# Varying a minibinder against a Bacillales heme oxygenase

The target, a heme oxygenase from Bacillales: MNTLDIQSMQDIRDRLLEHDIYRELNTPDKVRTFMKHHVFAVWDFMSLLKRLQNLLTDVSVPWMPGKPTQYARFINEIVLGEESDEDGNGGYISHFDLYLEAMEQVEADSRPVQHFLRALRDGKSVADALSEVGVPDTVSQFVTHTMEIALHGKPHEVAAAFFYGREDIIPDMFTHLVKDIEGQGKAVDRLVYYLHRHIELDGDSHGPLAEQLLNHLCGDDPQKKQEAMETAKRSLESRIKLWQGVVDEVQGKPCCW

The starting design, an 89-residue minibinder: SEEEARRRHRARRLAKIAVLLLQRGRRRMARNVFLSLGDEEEAREYLRLAEEAMEEFEREHGGQKQKPDVVAAEVADRILERFDAANGR

Predicted starting complex, target first:
Amino acid sequence: MNTLDIQSMQDIRDRLLEHDIYRELNTPDKVRTFMKHHVFAVWDFMSLLKRLQNLLTDVSVPWMPGKPTQYARFINEIVLGEESDEDGNGGYISHFDLYLEAMEQVEADSRPVQHFLRALRDGKSVADALSEVGVPDTVSQFVTHTMEIALHGKPHEVAAAFFYGREDIIPDMFTHLVKDIEGQGKAVDRLVYYLHRHIELDGDSHGPLAEQLLNHLCGDDPQKKQEAMETAKRSLESRIKLWQGVVDEVQGKPCCW
Amino acid sequence: SEEEARRRHRARRLAKIAVLLLQRGRRRMARNVFLSLGDEEEAREYLRLAEEAMEEFEREHGGQKQKPDVVAAEVADRILERFDAANGR
């Protein structure tokens, strides 16, 4: 992305980083509500990642050589960490499942996302599964946006959404859960472990190689560069709406569930 | 005690997390992680100790690059030891 593109995204990025959610998540119950919404974003992130893996590696049989090995290694290392990270106990776990363990440990409600997954296993479309669970509109618009890019996005659009379409709130929410749970003598080890692994992988996802990859996918095509920027902006806007849905719920504006 | 050992293990991991954030220039977030270990004054002390220990580690290794997680582990131990010593723990 050139200097002008970075500057034009800064306003949206500032809106996200300065969102009321960072001040509103000031009790464990509010953070539990955040996790109930956020777990859908933890889930749909994997679809963007797997689409990139399909684009940057060859997963077909018969296997065909020729994908740039630098980018294949980059995406495979991210997949290795996200789908099958060390679980801290000599085994392996996906970051989604680790997030579910953290939710259980801190008593956040994972029943809606588990219902969603059961509906998908029963063969329902993503849209029908979201409707059946009765998720808030903000969750529905977020997951729908992510899935549209993952299923139908151009390679540079998928990469833009994955690498530039998100910002991390987890370190900021952490204080209230850890202090309260630790003061009660209860365990928070899975949440702390999730944060540690999340920060490790987040650092890998935003390095110079991510920028090189996006530039590679865009080439010298100004239209592709514009499409990548627009996709990243729409993804950030979708996340702002997701955050607003959490704030609305904790302020007593009930929605579905 | 078993509870004390768990609490110390958690503190070490939280300190490692904070150092990883500092290595990426995320000072505000690192401070927020330290706020899970103490009050506002204590968090400022943790942050000061972290920055001092990171500088010391860098000097001790002659500016040679080390893996971020290795640095974080060593600095976390120094932070907690120095904090405990300074506060009678």
């Amino acid at each position: 992305m050139n200097t002008l593109d970075i500057q034009s995204m800064q306003d949206i990025r500032d809106r996200l980083l300065e969102h009321d959610i960072y001040r509103e998540l000031n009790t464990p119950d509010k953070v539990r509500t955040f996790m109930k919404h956020h777990v859908f974003a933890v889930w749909d992130f994997m679809s963007l990642l797997k689409r990139l893996q399909n684009l940057l590696t060859d997963v077909s049989v018969p296997w065909m050589p020729g994908k740039p090995t630098q980018y294949a290694r980059f995406i495979n290392e991210i997949v290795l960490g996200e789908e099958s990270d060390e679980d801290g106990n000599g085994g392996y776990i996906s970051h989604f499942d680790l997030y579910l363990e953290a939710m259980e440990q801190v008593e956040a409600d994972s029943r809606p996302v588990q219902h969603f997954l059961r509906a998908l296993r029963d063969g329902k479309s993503v849209a029908d599964a979201l409707s059946e669970v009765g998720v808030p509109d903000t969750v529905s618009q977020f997951v729908t946006h992510t899935m549209e890019i993952a299923l139908h996005g151009k390679p540079h659009e998928v990469a833009a959404a994955f690498f530039y379409g998100r910002e991390d709130i987890i370190p900021d929410m952490f204080t209230h859960l850890v202090k309260d749970i630790e003061g009660q003598g209860k365990a928070v080890d899975r949440l702390v472990y999730y944060l540690h692994r999340h920060i490790e992988l987040d650092g890998d996802s935003h390095g110079p190689l991510a920028e090189q990859l996006l530039n590679h996918l865009c080439g010298d095509d100004p239209q592709k560069k514009q499409e990548a920027m627009e996709t990243a902006k729409r993804s950030l806007e979708s996340r702002i709406k997701l955050w607003q849905g959490v704030v609305d719920e904790v302020q007593g504006k009930p929605c579905c569930w | 005690s078993e509870e004390e050992a768990r609490r110390r293990h958690r503190a070490r991991r939280l300190a490692k997390i904070a150092v990883l954030l500092l290595q990426r220039g995320r000072r505000r977030m690192a401070r927020n992680v330290f706020l899970s270990l103490g009050d506002e004054e204590e968090a400022r002390e943790y942050l000061r100790l972290a920055e001092e220990a990171m500088e010391e580690f860098e000097r001790e290794h002659g500016g040679q690059k080390q893996k971020p997680d290795v640095v974080a582990a060593e600095v976390a131990d120094r932070i907690l030891e120095r904090f405990d010593a300074a506060n009678g723990r």

The site was a mostly helical surface on which the target's nonpolar Pro171, Val192, Leu195 and Ile199 lay among polar residues, including Asp172, Glu182, Asp189, His196 and Glu200. The binder's first helix ran along the nonpolar part, its second met the stretch from Pro171 to Lys179, and its fourth reached His196.

All structures and outcomes here were computed, so every change in binding is a prediction and not a measurement. Each trial mutated the best design so far, called the reference, which at first was the starting design.

1. With Asn32Lys/Asp69Leu, predicted binding came out far weaker than for the reference. On the binder's second helix, Asn32 had hydrogen-bonded to target Asp172 and Thr175, and on the fourth, Asp69 had bonded to target His196. The variant could not be placed reliably on the target, so its contacts were unknown. Disrupting those bonds may have been costly, but neither mutation could be blamed alone.

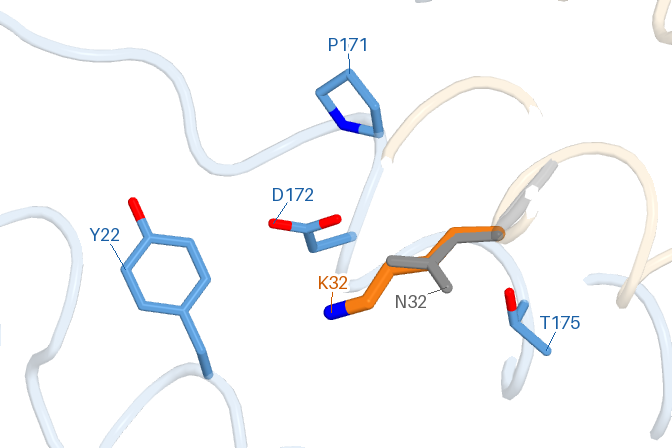
Asn32Lys, laid onto the reference pose near target Tyr22, Pro171, Asp172 and Thr175, with the old side chain gray, the new one orange and the target's residues blue. Here and below, any dashes link polar atoms that lie close in one sampled model; some don't hold up in repeat predictions, and the text doesn't count them.

2. For Ile17Trp, modelled binding suffered badly. Ile17, on the binder's first helix, had rested against target Leu195 and His196, and with tryptophan there no dependable bound arrangement emerged. The large indole ring probably did not fit where the compact isoleucine had.

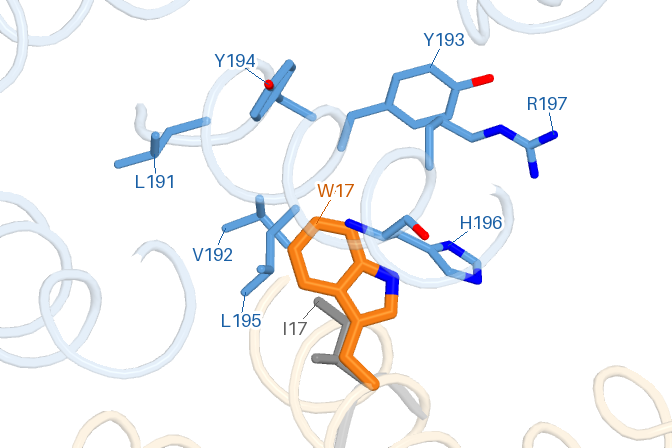
Ile17Trp, laid onto the reference pose beside target residues Leu191 through Arg197.

3. Given Arg6Met/Leu21Phe, affinity was expected to fall steeply. Both positions lay on the binder's first helix, where Arg6 had only grazed target Ala187 and Asp189, while Leu21 had sat against target Pro171. Again the variant's placement was uncertain. Crowding by the rigid phenyl ring was plausible, though the loss of Arg6 could also have mattered.

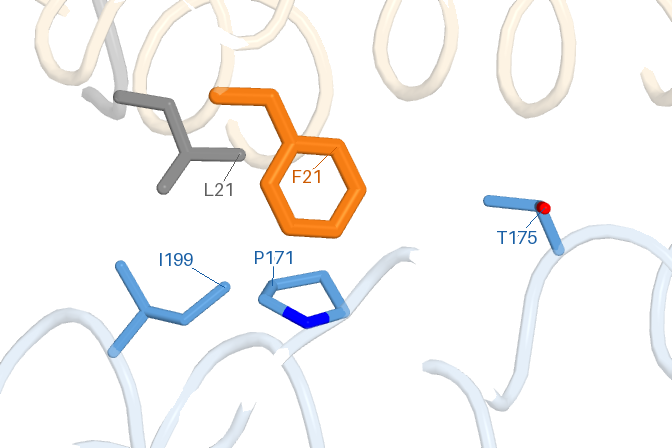
Leu21Phe with target Pro171, Thr175 and Ile199.

4. Judged against the reference, Arg13Leu/Asp69Ser conferred better predicted binding, and both mutations were carried forward. On the first helix, Leu13 kept the arginine's packing against target Val192, Tyr193 and His196, without its hydrogen bond to the histidine. Binder Asp69 had also bonded to that histidine, but held a negative charge near target Glu200, whereas Ser69 touched the glutamate and hydrogen-bonded to target Asp204. Elsewhere, binder Arg24 gained a salt bridge to target Asp202. A better nonpolar match, relief of repulsion or both may have helped.

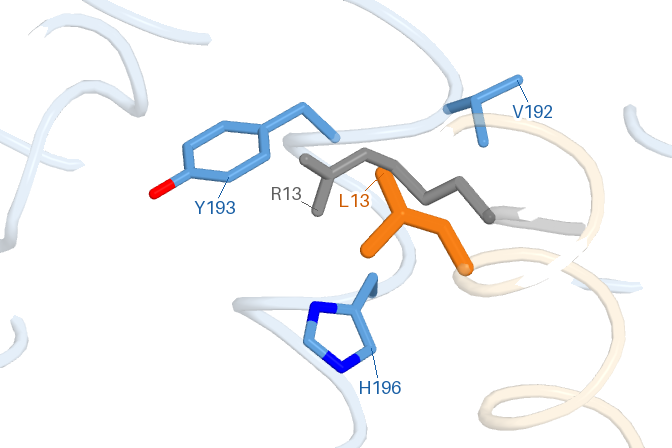
Arg13Leu with target Val192, Tyr193 and His196.

5. With Leu20Phe/Arg44Glu, computed binding came out stronger, and this variant became the reference. Phe20, on the first helix, lay against target Ile199 and Glu200 as the leucine had, perhaps covering them more fully. Position 44, on the third helix, made no lasting target contact in either form, although the mutation changed the binder's net charge. Binder Arg6 also picked up a salt bridge to target Asp189.

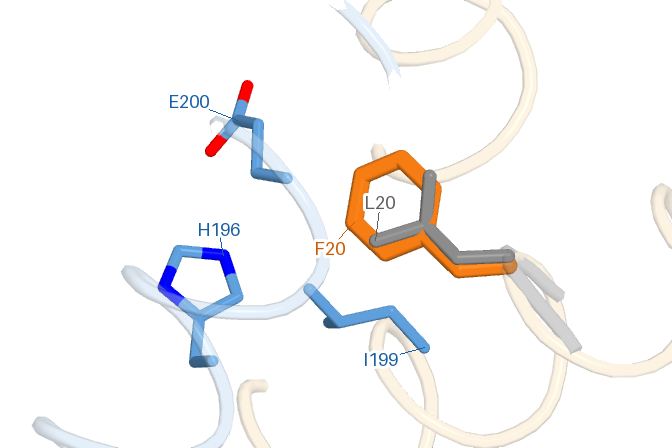
Leu20Phe with target His196, Ile199 and Glu200.

6. As for Phe20Leu/Lys65Pro, predicted binding suffered, and the reference stood. Binder Leu20 still met target Ile199 and Glu200, while loop position 65 had no stable contact before or after. Together with the previous trial, this suggested a preference for the aromatic ring, though proline could also have constrained the loop unfavorably.

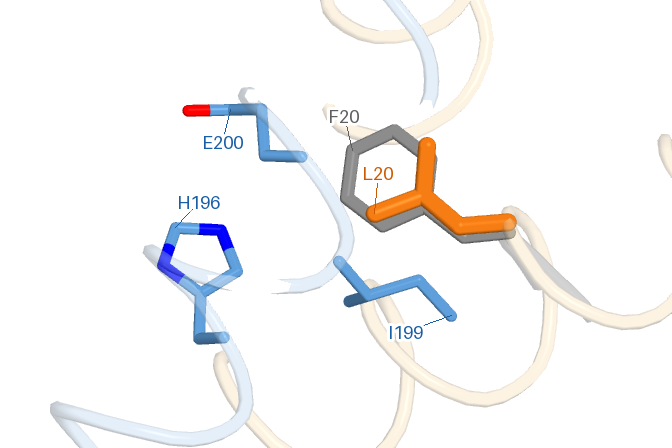
Phe20Leu with target His196, Ile199 and Glu200.

7. After Leu35Arg, affinity was expected to stay roughly put, and the mutation was not kept. This second-helix position made a backbone hydrogen bond to target Lys179 with either residue. Such a bond needs no particular side chain, which may explain why even a positive charge beside the lysine was tolerated.

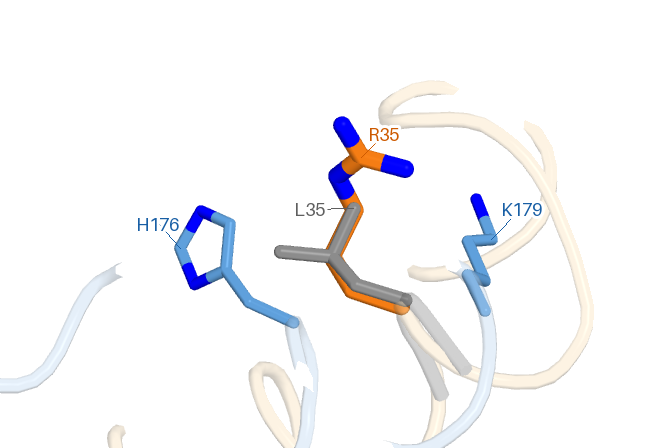
Leu35Arg with target His176 and Lys179.

8. Compared with the reference, Ile17Phe/Phe20His gave greatly diminished binding in the prediction. Binder Ile17 had touched target Leu195 and His196, whereas Phe17 touched Pro171, Leu195 and Ile199. Binder His20 stayed on target Ile199 and Glu200, but with a smaller, more polar ring. Further along the helix, Arg6 lost its salt bridge to target Asp189. Bulk at position 17 may have shifted the helix, which would agree with the tryptophan result, though the histidine could have shared the blame.

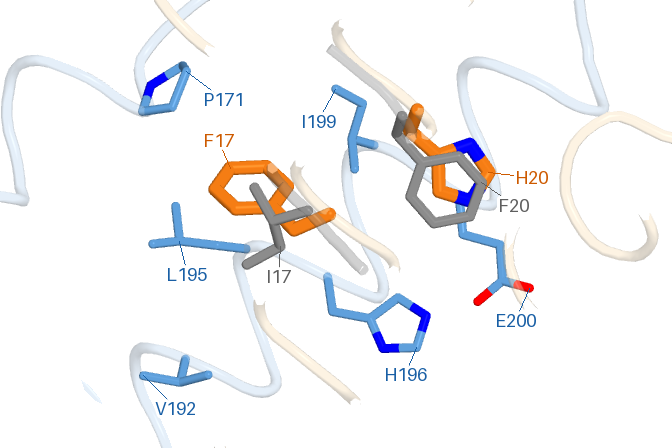
Ile17Phe/Phe20His with target Pro171, Val192, Leu195, His196, Ile199 and Glu200.

9. With Arg28Pro/Asn32Glu, modelled binding came out far weaker. In the reference's second helix, Arg28 formed a salt bridge with target Glu18, and Asn32 hydrogen-bonded to target Asp172. Pro28 made no lasting contact, and Glu32 only brushed target Asp172, Thr175 and Lys179. Beyond the lost bonds, proline may have disturbed the helix, and the aspartate may have repelled the new glutamate.

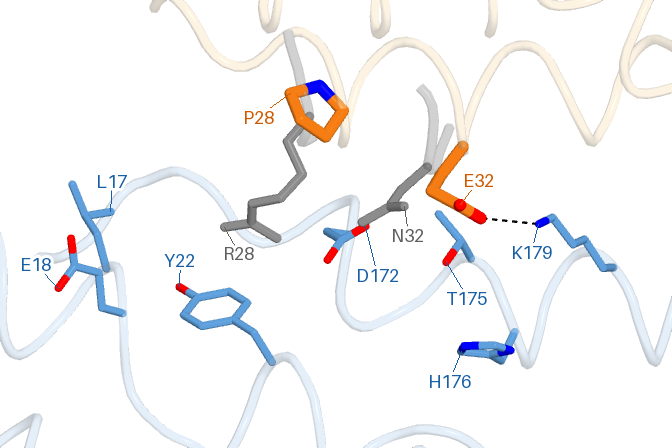
Arg28Pro/Asn32Glu with target residues including Glu18, Asp172, Thr175 and Lys179.

10. In the case of Met29Gln/Leu35Met, predicted binding was essentially unaffected, so the reference remained. Second-helix Met29 had leaned on target Tyr22 and Asp172, and Gln29 leaned on Ile170 and Asp172. Binder Met35 preserved the backbone bond to target Lys179. Glutamine, neutral and close to methionine in length, seemed an adequate substitute.

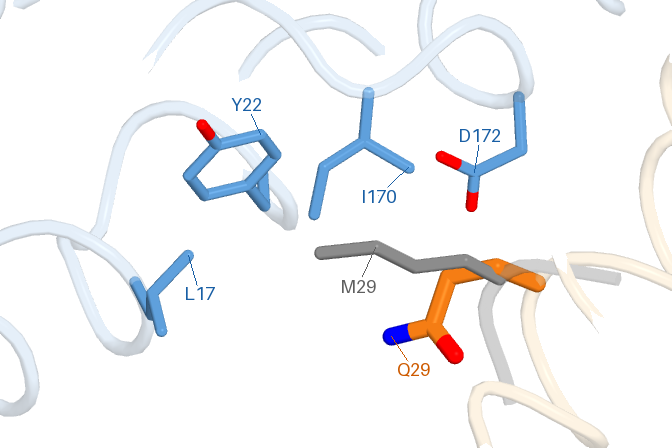
Met29Gln with target Leu17, Tyr22, Ile170 and Asp172.

11. Following Arg10Asn, affinity was expected to rise sharply, and the variant became the reference. On the first helix, Arg10 had formed salt bridges with target Glu182 and Asp189 and touched Val188 and Val192. Asn10 instead hydrogen-bonded to Glu182 and fitted against Asp189 and Val192, while binder Arg7 gained a bond to the backbone of target Glu182. Exposed salt bridges often contribute little, because water competes for the charges and long side chains must give up motion. The short amide may have let the helix seat better.

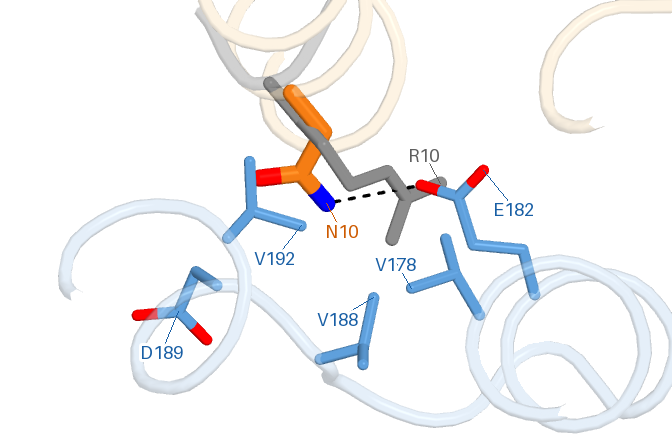
Arg10Asn with target Val178, Glu182, Val188, Asp189 and Val192.

12. Set against that reference, Asn10Leu/Lys16Leu conferred weaker computed binding. Binder Leu10 touched target Glu182, Val188 and Val192, but lacked the asparagine's hydrogen bond to Glu182. On the same helix, Leu16 stayed against target His196 without the lysine's hydrogen bond. Nonpolar contact apparently did not make up for those bonds, though their separate costs were unknown.

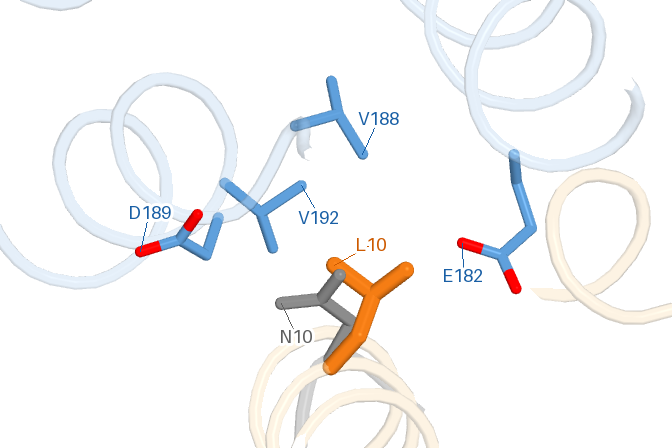
Asn10Leu with target Glu182, Val188, Asp189 and Val192.

13. With Met29Glu/Ser36Ala, predicted binding came out weaker. Binder Met29 had nestled against target Tyr22, Ile169 and Asp172, but Glu29 retained only Asp172, bringing like charges together. Position 36, also on the second helix, merely skimmed the target as either residue. Since neutral glutamine had been tolerated at position 29, repulsion was the likelier cause.

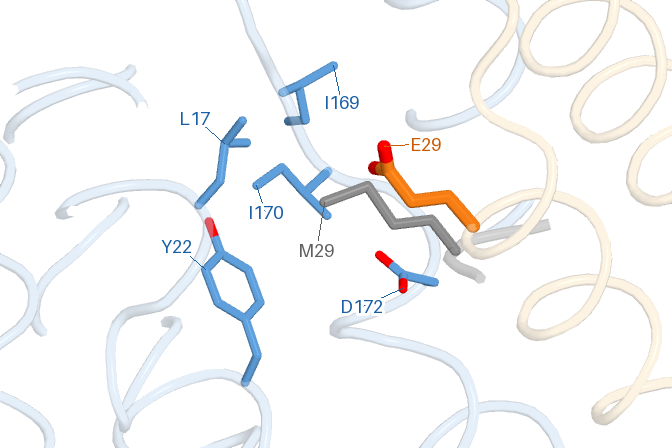
Met29Glu with target Leu17, Tyr22, Ile169, Ile170 and Asp172.

14. For Lys16Asn/Leu21Lys, modelled binding suffered severely. Binder Asn16 kept the lysine's packing and hydrogen bond with target His196. Binder Leu21 had rested on target Ile199, and Lys21 added contact with Pro171 and a bond to the backbone of Ile169. Nearby, binder Arg24 lost its bond to the backbone of target Ile199. Placing a charge among nonpolar residues probably cost more than the new contacts repaid, although Leu21Lys was not tested alone.

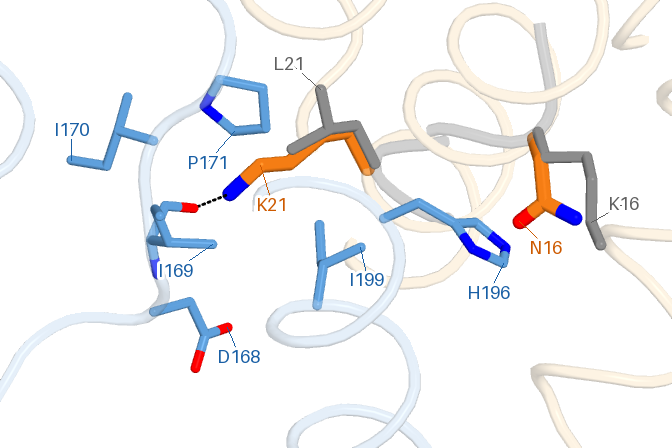
Lys16Asn/Leu21Lys with target Asp168, Ile169, Ile170, Pro171, His196 and Ile199.

The best design was the variant from trial 11, carrying Arg10Asn/Arg13Leu/Leu20Phe/Arg44Glu/Asp69Ser. It was predicted to bind far better than the start, and its interface was modelled with confidence.

Its sequence: SEEEARRRHNARLLAKIAVFLLQRGRRRMARNVFLSLGDEEEAEEYLRLAEEAMEEFEREHGGQKQKPSVVAAEVADRILERFDAANGR

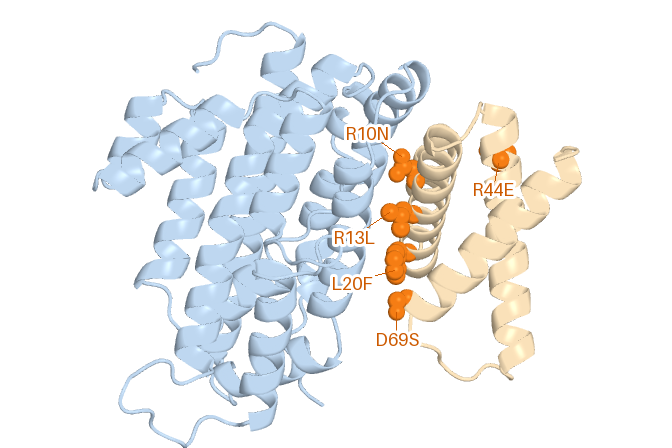
The final complex, with the target pale blue, the binder pale orange and the side chains that differ from the start as orange spheres.

For this target, the predictions favored a first helix with a nonpolar face along target Val192, Leu195, His196 and Ile199. That meant aliphatic residues at binder positions 13, 17 and 21, and probably phenylalanine at 20. Around that face they favored hydrogen-bonding side chains: Asn10 for target Glu182, Lys16 for target His196 and Asn32 for target Asp172, along with a small, neutral Ser69 beside target Glu200. The evidence was clearest for Asn10 and Ile17, since the others were varied only in pairs.

The predictions argued against aromatic bulk at binder position 17 and, less directly, against a ring or a charge at 21, proline at 28, lysine at 32, and acids facing target Asp172 or Glu200. Binder position 35, with its backbone hydrogen bond, accepted leucine, methionine or arginine about equally.